# A nanobody against a Doc-family toxin from Weissella cibaria

An arginine stands out at this site, offering a positive charge and a long aliphatic stem beside a proline, an aspartate and a stretch of helical surface. It belongs to the target, a death-on-curing (Doc) family toxin from a type II toxin-antitoxin system of Weissella cibaria. The structures and binding effects described here are all computed, not measured, and may be mistaken.

Target sequence: MSQVKYLTAAEVLHLNETAIATLGGGNAGVQSPRAFDVVITQPQQIVFGQEMYPTIWLKAAYMMQQIVKTPVFVDGSKRTAMLVVQTFLTANGYDPRQIFLKMYRRLRLK

Starting nanobody: QVQLVETGGGLVQPGGSLRLSCTASGFTFSSPFLTWYRQAPGKQRELVAVIISIINQINYTDSVRGRFTISRDNTKNMVYLQMNSLKPEDTAVYYCNVNYTDSWGQGTQVTVSS

Computed backbone of the complex, before any changes:
Amino acid sequence: MSQVKYLTAAEVLHLNETAIATLGGGNAGVQSPRAFDVVITQPQQIVFGQEMYPTIWLKAAYMMQQIVKTPVFVDGSKRTAMLVVQTFLTANGYDPRQIFLKMYRRLRLK
Amino acid sequence: QVQLVETGGGLVQPGGSLRLSCTASGFTFSSPFLTWYRQAPGKQRELVAVIISIINQINYTDSVRGRFTISRDNTKNMVYLQMNSLKPEDTAVYYCNVNYTDSWGQGTQVTVSS
């Protein structure tokens, strides 16, 4: 059983910076420090001895939803969420191309 | 926007080596994902190797781990795949990709046969 590799706060912030650079406009940075901390920590949460998000897919879906639906970042939320999920899935040995399309449709990220 | 050209394929015997090259326009050394995929006849295109730039991590599919090495040269805007200890199962058209886009080159054929 392989351990899940989680993204650090610094890595996620750098992904927001990358998202802004590729959009050609907007301001990088955290809008809500509390929401940002939740994105980083909640996928790993264990309550009463059980993981709150027990699969890679639930962890990725949570992060995408939180980043898009909560003002975590000043700008670039949808692009940042995409990069975060792509990086997380890739870091854990998954090909995000096919799976990202399914997640995007399910989460209605327009 | 991104134009990809793969080179370096060929016919090689089992146990041999090849080095694939990818030239791309429109991407930079700061691109988040630099990848190689392959597609064998009758199969879906599969991810083989990836450089995740922001976290400085490289991953491989299990079947090539220890035999293939992905690398990049930012000064030449090149991505490479060094393939050692080649097996007939590695026979495929190999494609590079940047940032998981839908932009694909024509690929380069690798054939491993005695």

Numbering runs sequentially along each chain rather than following an antibody scheme. In the starting model, that arginine, target R97, meets the nanobody's CDR3 and its framework residues Y37 and W104. CDR1 and CDR2 cover the neighbouring helices, around target E11 to L15 and L83 to A91. Every mutation is in the nanobody, and each mutant is compared with the parent sequence, meaning the best design up to that point.

## 1. T101D

Relative to the parent sequence, T101D is predicted to bind about the same, and it is not kept. This CDR3 position hydrogen-bonds to target R97 through its backbone, which aspartate does just as threonine did. The added negative charge finds no salt bridge, despite the arginine nearby.

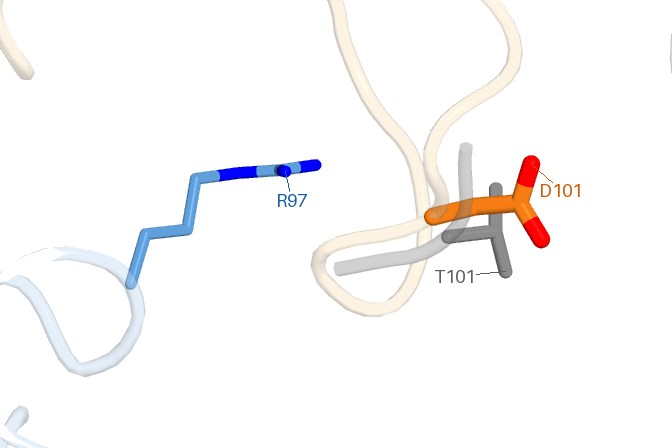
T101D beside target R97, with the old side chain in gray, the new one in orange and target residues in blue. Only one of the repeated predictions is pictured each time, with dashes for its possible hydrogen bonds; the description keeps to bonds found in a majority of the models.

## 2. N59W

The N59W mutant's modelled hold on the target is looser than the parent's. In CDR2, N59 hydrogen-bonds to the backbone of target T90 and A91, at the end of a helix. Tryptophan gives up those bonds and leans against target G93 instead, apparently a poor exchange.

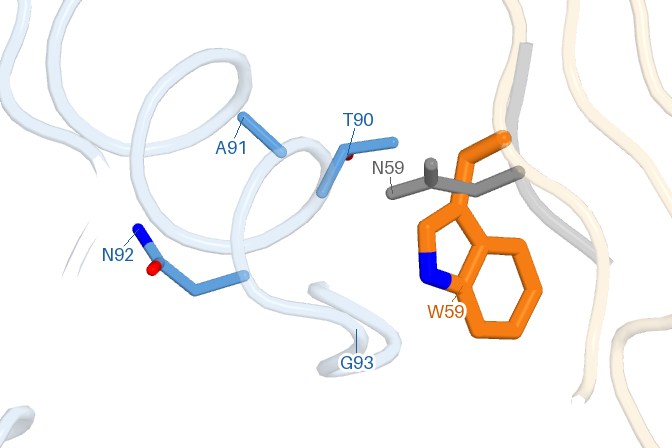
N59W with target T90, A91, N92 and G93.

## 3. N59P

Versus the parent sequence, N59P is predicted to be a much weaker binder. Proline touches target T90 but has no hydrogen-bond donor to replace the asparagine amide. Its ring also constrains the nanobody backbone, which may add to the cost.

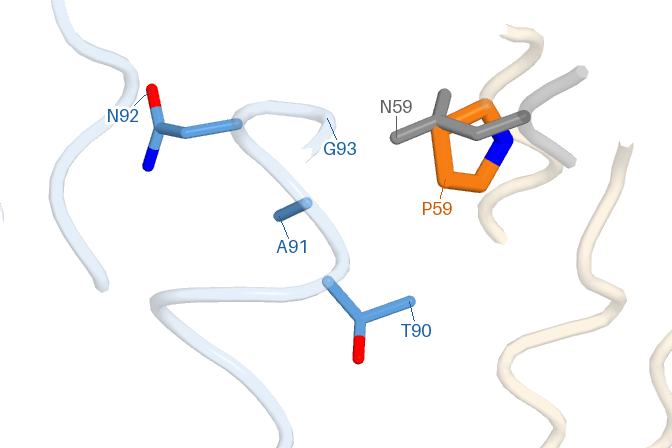
N59P with target T90, A91, N92 and G93.

## 4. F33I/N59L/D102S

The F33I/N59L/D102S combination sharply decreases predicted affinity, and the model finds no reliable placement for the nanobody. In the parent, CDR1's F33 rests on target Q86 and T87, N59 bonds to the target backbone, and CDR3's D102 forms a salt bridge with target R97. The mutant removes the ring, the amide and the charge together, so the loss cannot be assigned to any one.

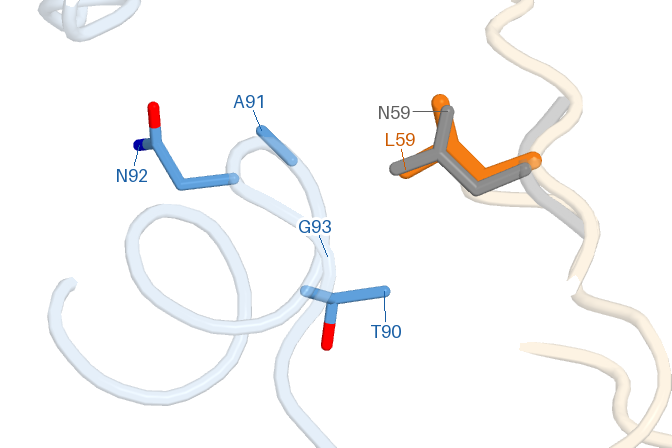
N59L near target T90 to G93, with the mutant laid onto the parent's pose.

## 5. F33E/I52Y/T101A

With F33E/I52Y/T101A, the nanobody ends up binding far worse in the prediction, again without a trustworthy pose. Glutamate puts a charge where F33 lay against the target helix, and tyrosine adds bulk where CDR2's I52 fitted against target T90 and A91. Either could be disruptive. T101A looks milder, since that position bonds through its backbone, but none of the three is isolated.

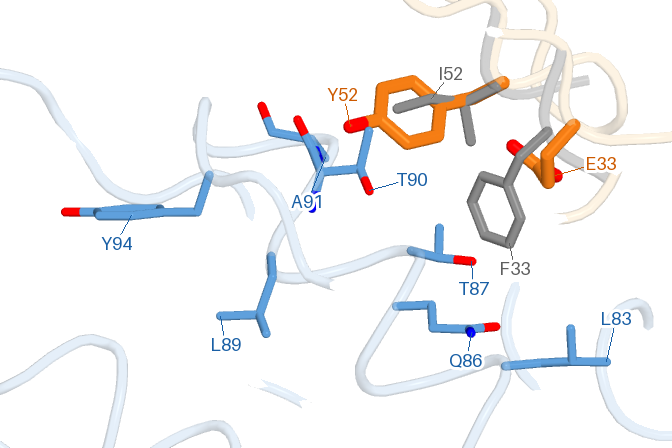
I52Y and F33E near target Q86, T87, T90 and A91, with the mutant laid onto the parent's pose.

## 6. S30N/I55R/Y100A

The nanobody takes on S30N/I55R/Y100A, and predicted binding improves, so this mutant becomes the parent sequence. In CDR2, I55 lay against target E11 and T87, whereas arginine forms a salt bridge with E11 and hydrogen-bonds to the backbone of target Y6. That is a natural match for an acidic neighbour.

In CDR3, A100 keeps contact with target P96 and R97 but loses the tyrosine's contact with Q86 and its hydrogen bonds to T90 and R97. Meanwhile nanobody F33 gains target T90 and P96, perhaps using the vacated room, and nanobody I54 gains E11. Position 30 makes no lasting contact before or after. The improvement belongs to the set as a whole.

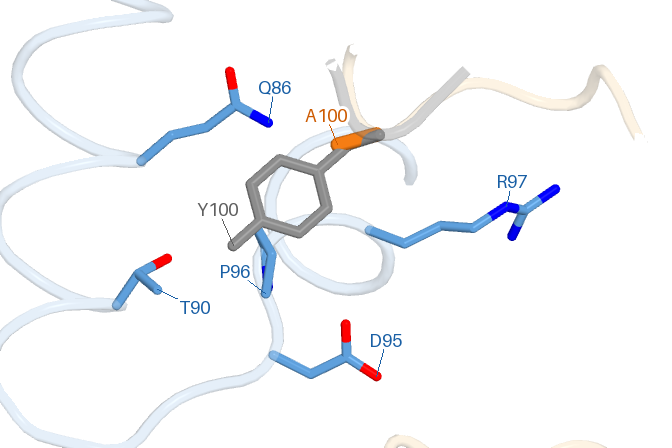
Y100A with target Q86, T90, D95, P96 and R97.

## 7. I54V

Relative to the new parent, I54V is predicted to bind better, and it is carried forward. Valine, one carbon smaller, touches the same target residues from CDR2: E11, H14 and L15. Next door, nanobody R55 settles against E11 but loses its bond to target Y6. The smaller side chain may seat the loop more comfortably, though the contacts do not clearly explain the gain.

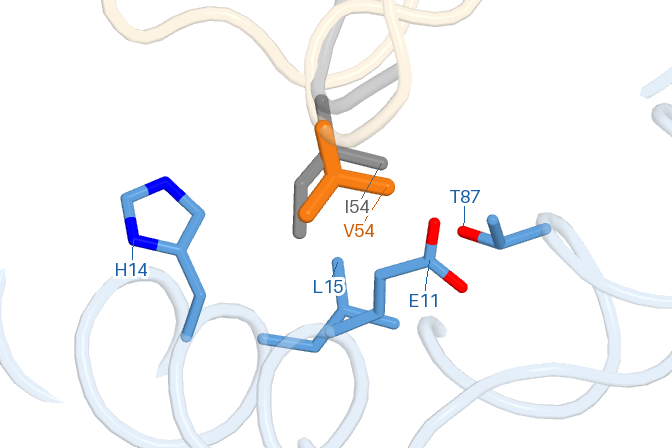
I54V with target E11, H14, L15 and T87.

## 8. A100W

Judged against the parent, the A100W mutant's predicted grip is much looser, and no dependable pose emerges. Alanine sits against target P96 and R97, with nanobody F33 now also reaching P96. An indole may be hard to accommodate in this arrangement, even though the starting design carried a tyrosine here.

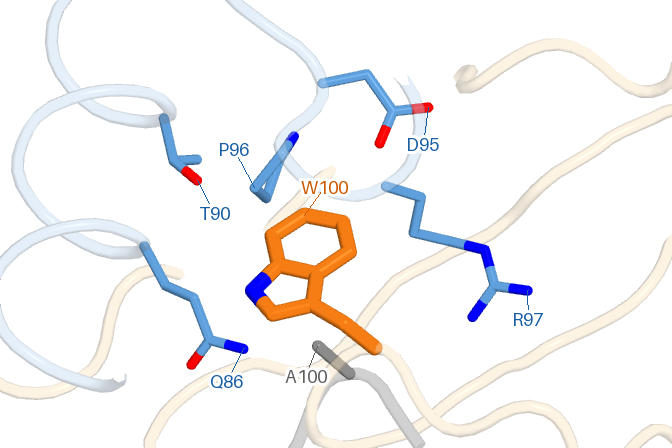
A100W with target Q86, T90, D95, P96 and R97.

## 9. A100R

A100R is likewise expected to be a far weaker binder than the parent, and its position on the target is uncertain. It replaces the methyl group beside target P96 and R97 with a long, positively charged side chain. Crowding and repulsion from R97 are both plausible causes.

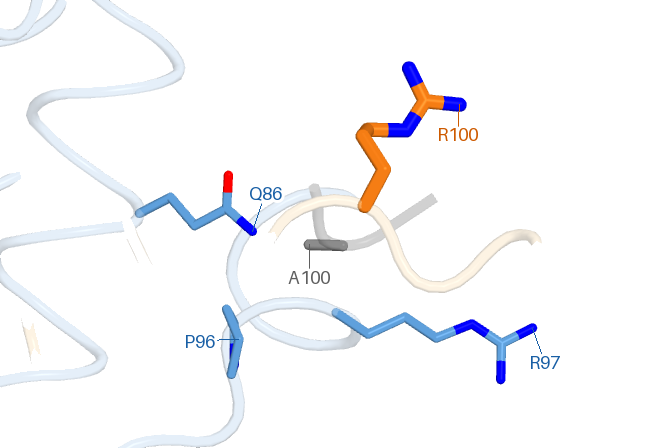
A100R with target Q86, P96 and R97.

## 10. Q57N

In CDR2, Q57N greatly decreases computed affinity and leaves the docking unresolved. The parent's glutamine lies against target A91 and hydrogen-bonds to its backbone. Asparagine offers the same amide on a stem one methylene shorter, so the likely problem is reach.

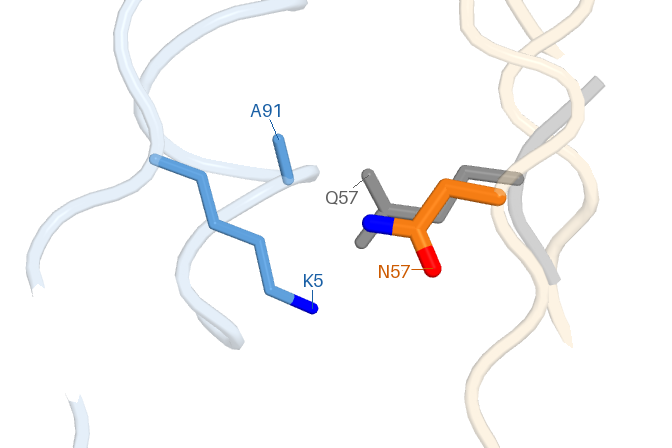
Q57N with target K5 and A91.

## 11. P32L

With P32L, the nanobody is predicted to bind better, and the mutant becomes the parent sequence. Proline in CDR1 touched only target L83, while leucine extends to L15 and T18 as well. It seems to fill out a largely hydrophobic patch spanning two target helices. Nanobody R55 also recovers its bond to the target Y6 backbone and gains contact with L7.

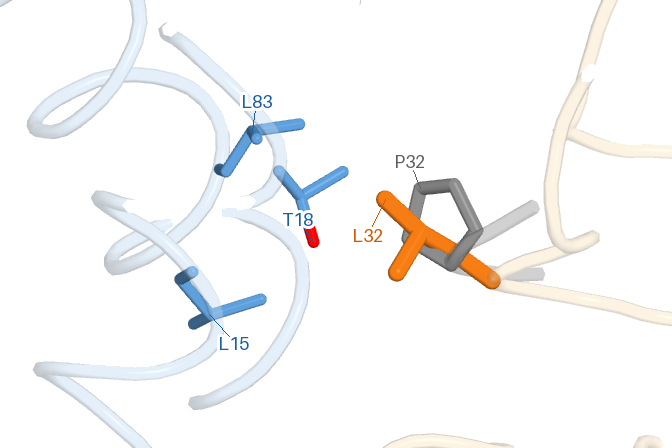
P32L with target L15, T18 and L83.

## 12. T35F

T35F brings a severe impairment of predicted binding. This CDR1 position only grazes target P96, whether it holds threonine or phenylalanine. The damage shows in its neighbours: nanobody F33 loses P96, and nanobody A100 loses both P96 and R97. The ring probably displaces useful contacts while adding little of its own.

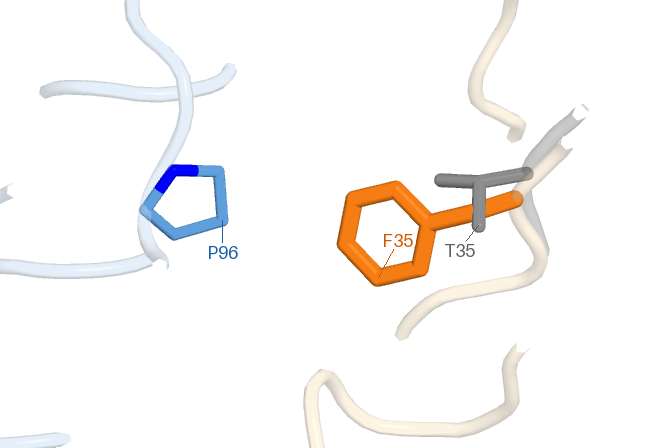
T35F with target P96.

## 13. L32A/S53T/R55I

Relative to the parent, L32A/S53T/R55I is predicted to bind far worse. Alanine withdraws from target L15 and T18 and merely brushes L83. Isoleucine at 55 lies against target E11 and T87, without the salt bridge or the bond to Y6. Position 53 has no stable contact either way, and nanobody Q57 picks up target K5. The losses at 32 and 55 are the likely causes, in unknown proportion.

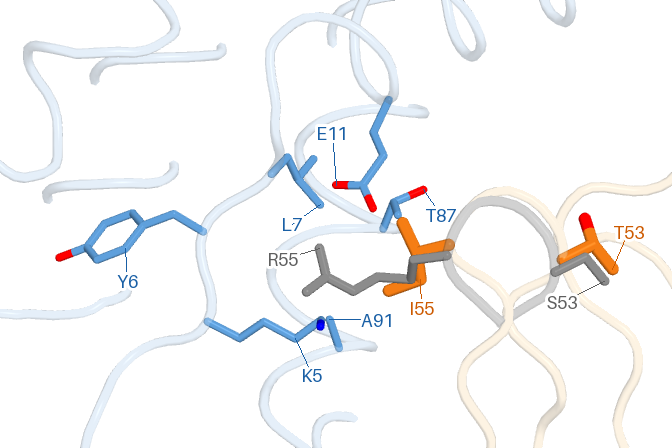
R55I and S53T with target residues including Y6, L7, E11 and T87.

## 14. T35R/R55A/A100G

The T35R/R55A/A100G mutant's modelled hold is much looser than the parent's, with no convincing pose. Arginine brings bulk and charge to position 35, beside target P96. Alanine at 55 cannot pair with target E11, and glycine at 100 removes the methyl that met target P96 and R97. Any of these could contribute.

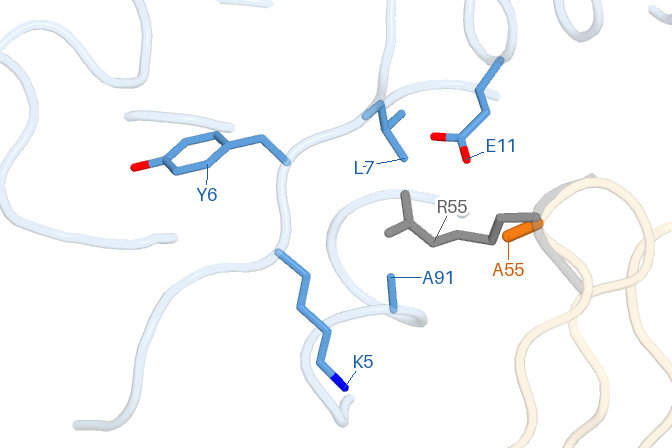
R55A near target K5, Y6, L7, E11 and A91, with the mutant laid onto the parent's pose.

## 15. N59L

Versus the parent sequence, N59L alone is predicted to be a much weaker binder. In this parent, N59 hydrogen-bonds to the backbone of target T90, whereas leucine simply rests against A91. Leucine is close to asparagine in size and shape, so together with the tryptophan and proline results this points to the polar amide as what matters.

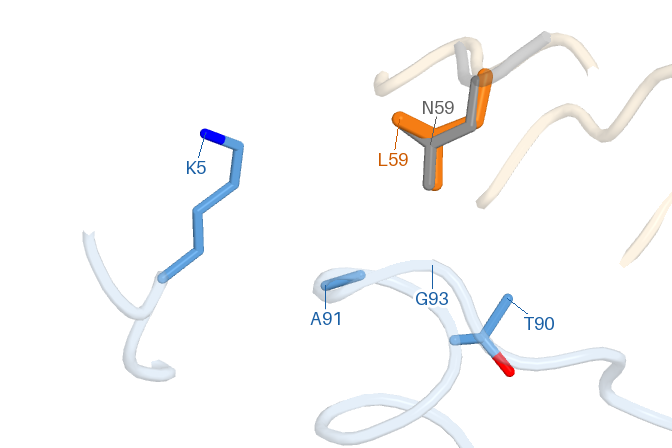
N59L with target K5, T90, A91 and G93.

## 16. N97Q/T101M/D102G

Within CDR3, N97Q/T101M/D102G strongly decreases predicted affinity, and the nanobody shifts on the target. In the parent, nanobody N97 lightly touches target R97, T101 bonds to it through the backbone, and D102 pairs with its charge. None of the replacements keeps a stable contact, and framework Y37 loses the arginine too. Removing the salt bridge is a reasonable suspect, though the mutations are not separated.

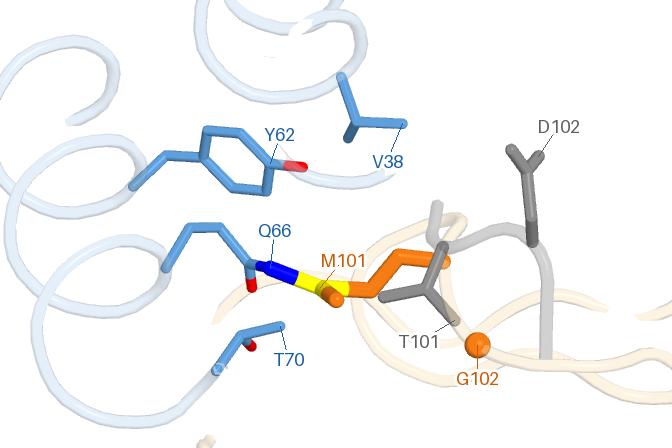
T101M and D102G near target V38, Y62, Q66 and T70, with the parent laid onto the mutant's pose.

## 17. L34M/R55I/A100W

With L34M/R55I/A100W, computed binding ends up far worse than the parent's. Position 34 stays out of the interface, and I55 again trades the polar bonds to target E11 and Y6 for packing against E11 and T87. Here W100 does find a place, touching target Q86, T90, P96 and R97 and bonding to R97 through its backbone.

Elsewhere in the nanobody, F33 loses target T90 and P96 and V54 loses E11, while Q57 gains K5 and N59 bonds to A91. The pattern largely resembles the starting design, suggesting that a large ring at 100 competes with F33 for the same surface.

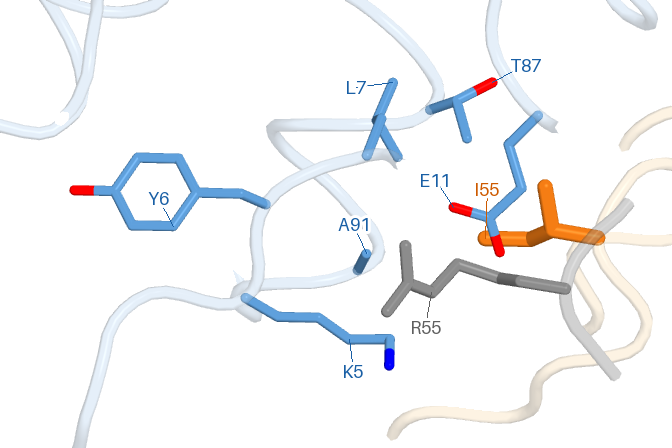
R55I with target K5, Y6, L7, E11, T87 and A91.

## 18. L32W/F33Y/D102N

L32W/F33Y/D102N markedly impairs predicted binding, and the complex cannot be modelled with confidence. Tryptophan may overfill the leucine's place among target L15, T18 and L83. Tyrosine adds a hydroxyl to a ring already flanked by target Q86, T87, T90 and P96, and asparagine removes the charge that paired with target R97. Their separate costs are unknown.

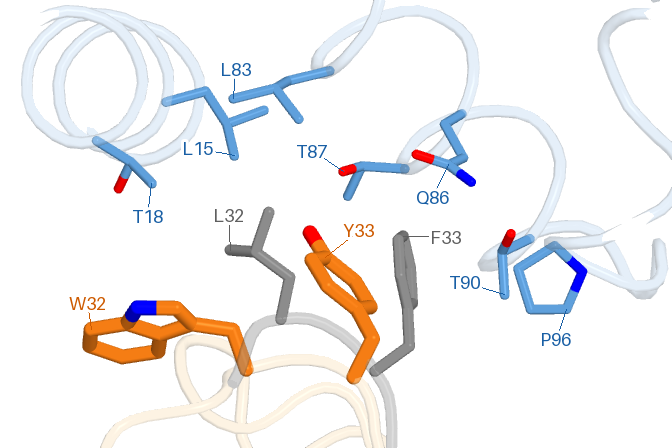
F33Y and L32W near target L15, T18, L83, T87, T90 and P96, with the mutant laid onto the parent's pose.

## The best design

The best design is mutant 11, which carries S30N/P32L/I54V/I55R/Y100A. It is predicted to bind far better than the starting nanobody, with a confidently modelled interface.

Final sequence: QVQLVETGGGLVQPGGSLRLSCTASGFTFNSLFLTWYRQAPGKQRELVAVIISVRNQINYTDSVRGRFTISRDNTKNMVYLQMNSLKPEDTAVYYCNVNATDSWGQGTQVTVSS

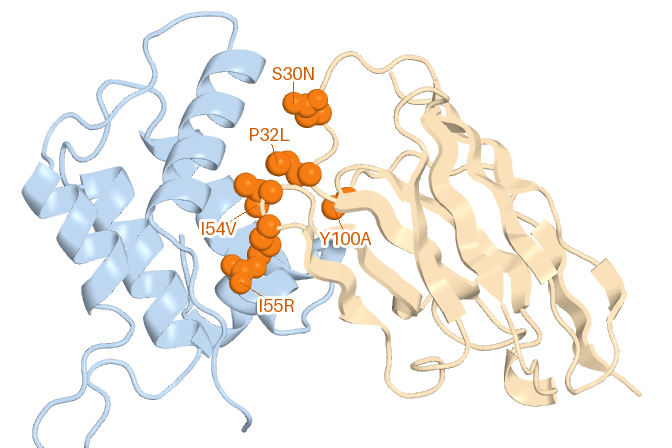
The final complex, with the target in pale blue, the nanobody in pale orange and side chains that differ from the start as orange spheres.

## What this target wants

Along the target helices, the predictions favor closely fitted hydrophobic side chains. Leucine at nanobody position 32 reaches target L15, T18 and L83, and valine at 54 suits E11, H14 and L15, each supported by a single mutation. Nanobody F33, V50 and I52 surround target T90. The helix end at target T90 and A91 calls for amides of the right length to reach its backbone, glutamine at 57 and asparagine at 59.

The favored models also pair charges at both ends of the site, nanobody R55 with target E11 and nanobody D102 with target R97, although neither position was mutated alone. Framework Y37, L47 and W104 complete the contact with target D95 and R97. Position 101 works through its backbone and accepts threonine or aspartate.

The predictions argue against a bulky side chain at 35, tryptophan or arginine in place of the alanine at 100, a shorter amide at 57, and nonpolar replacements at 59. Around target P96 especially, they favor small nanobody side chains that leave room for F33.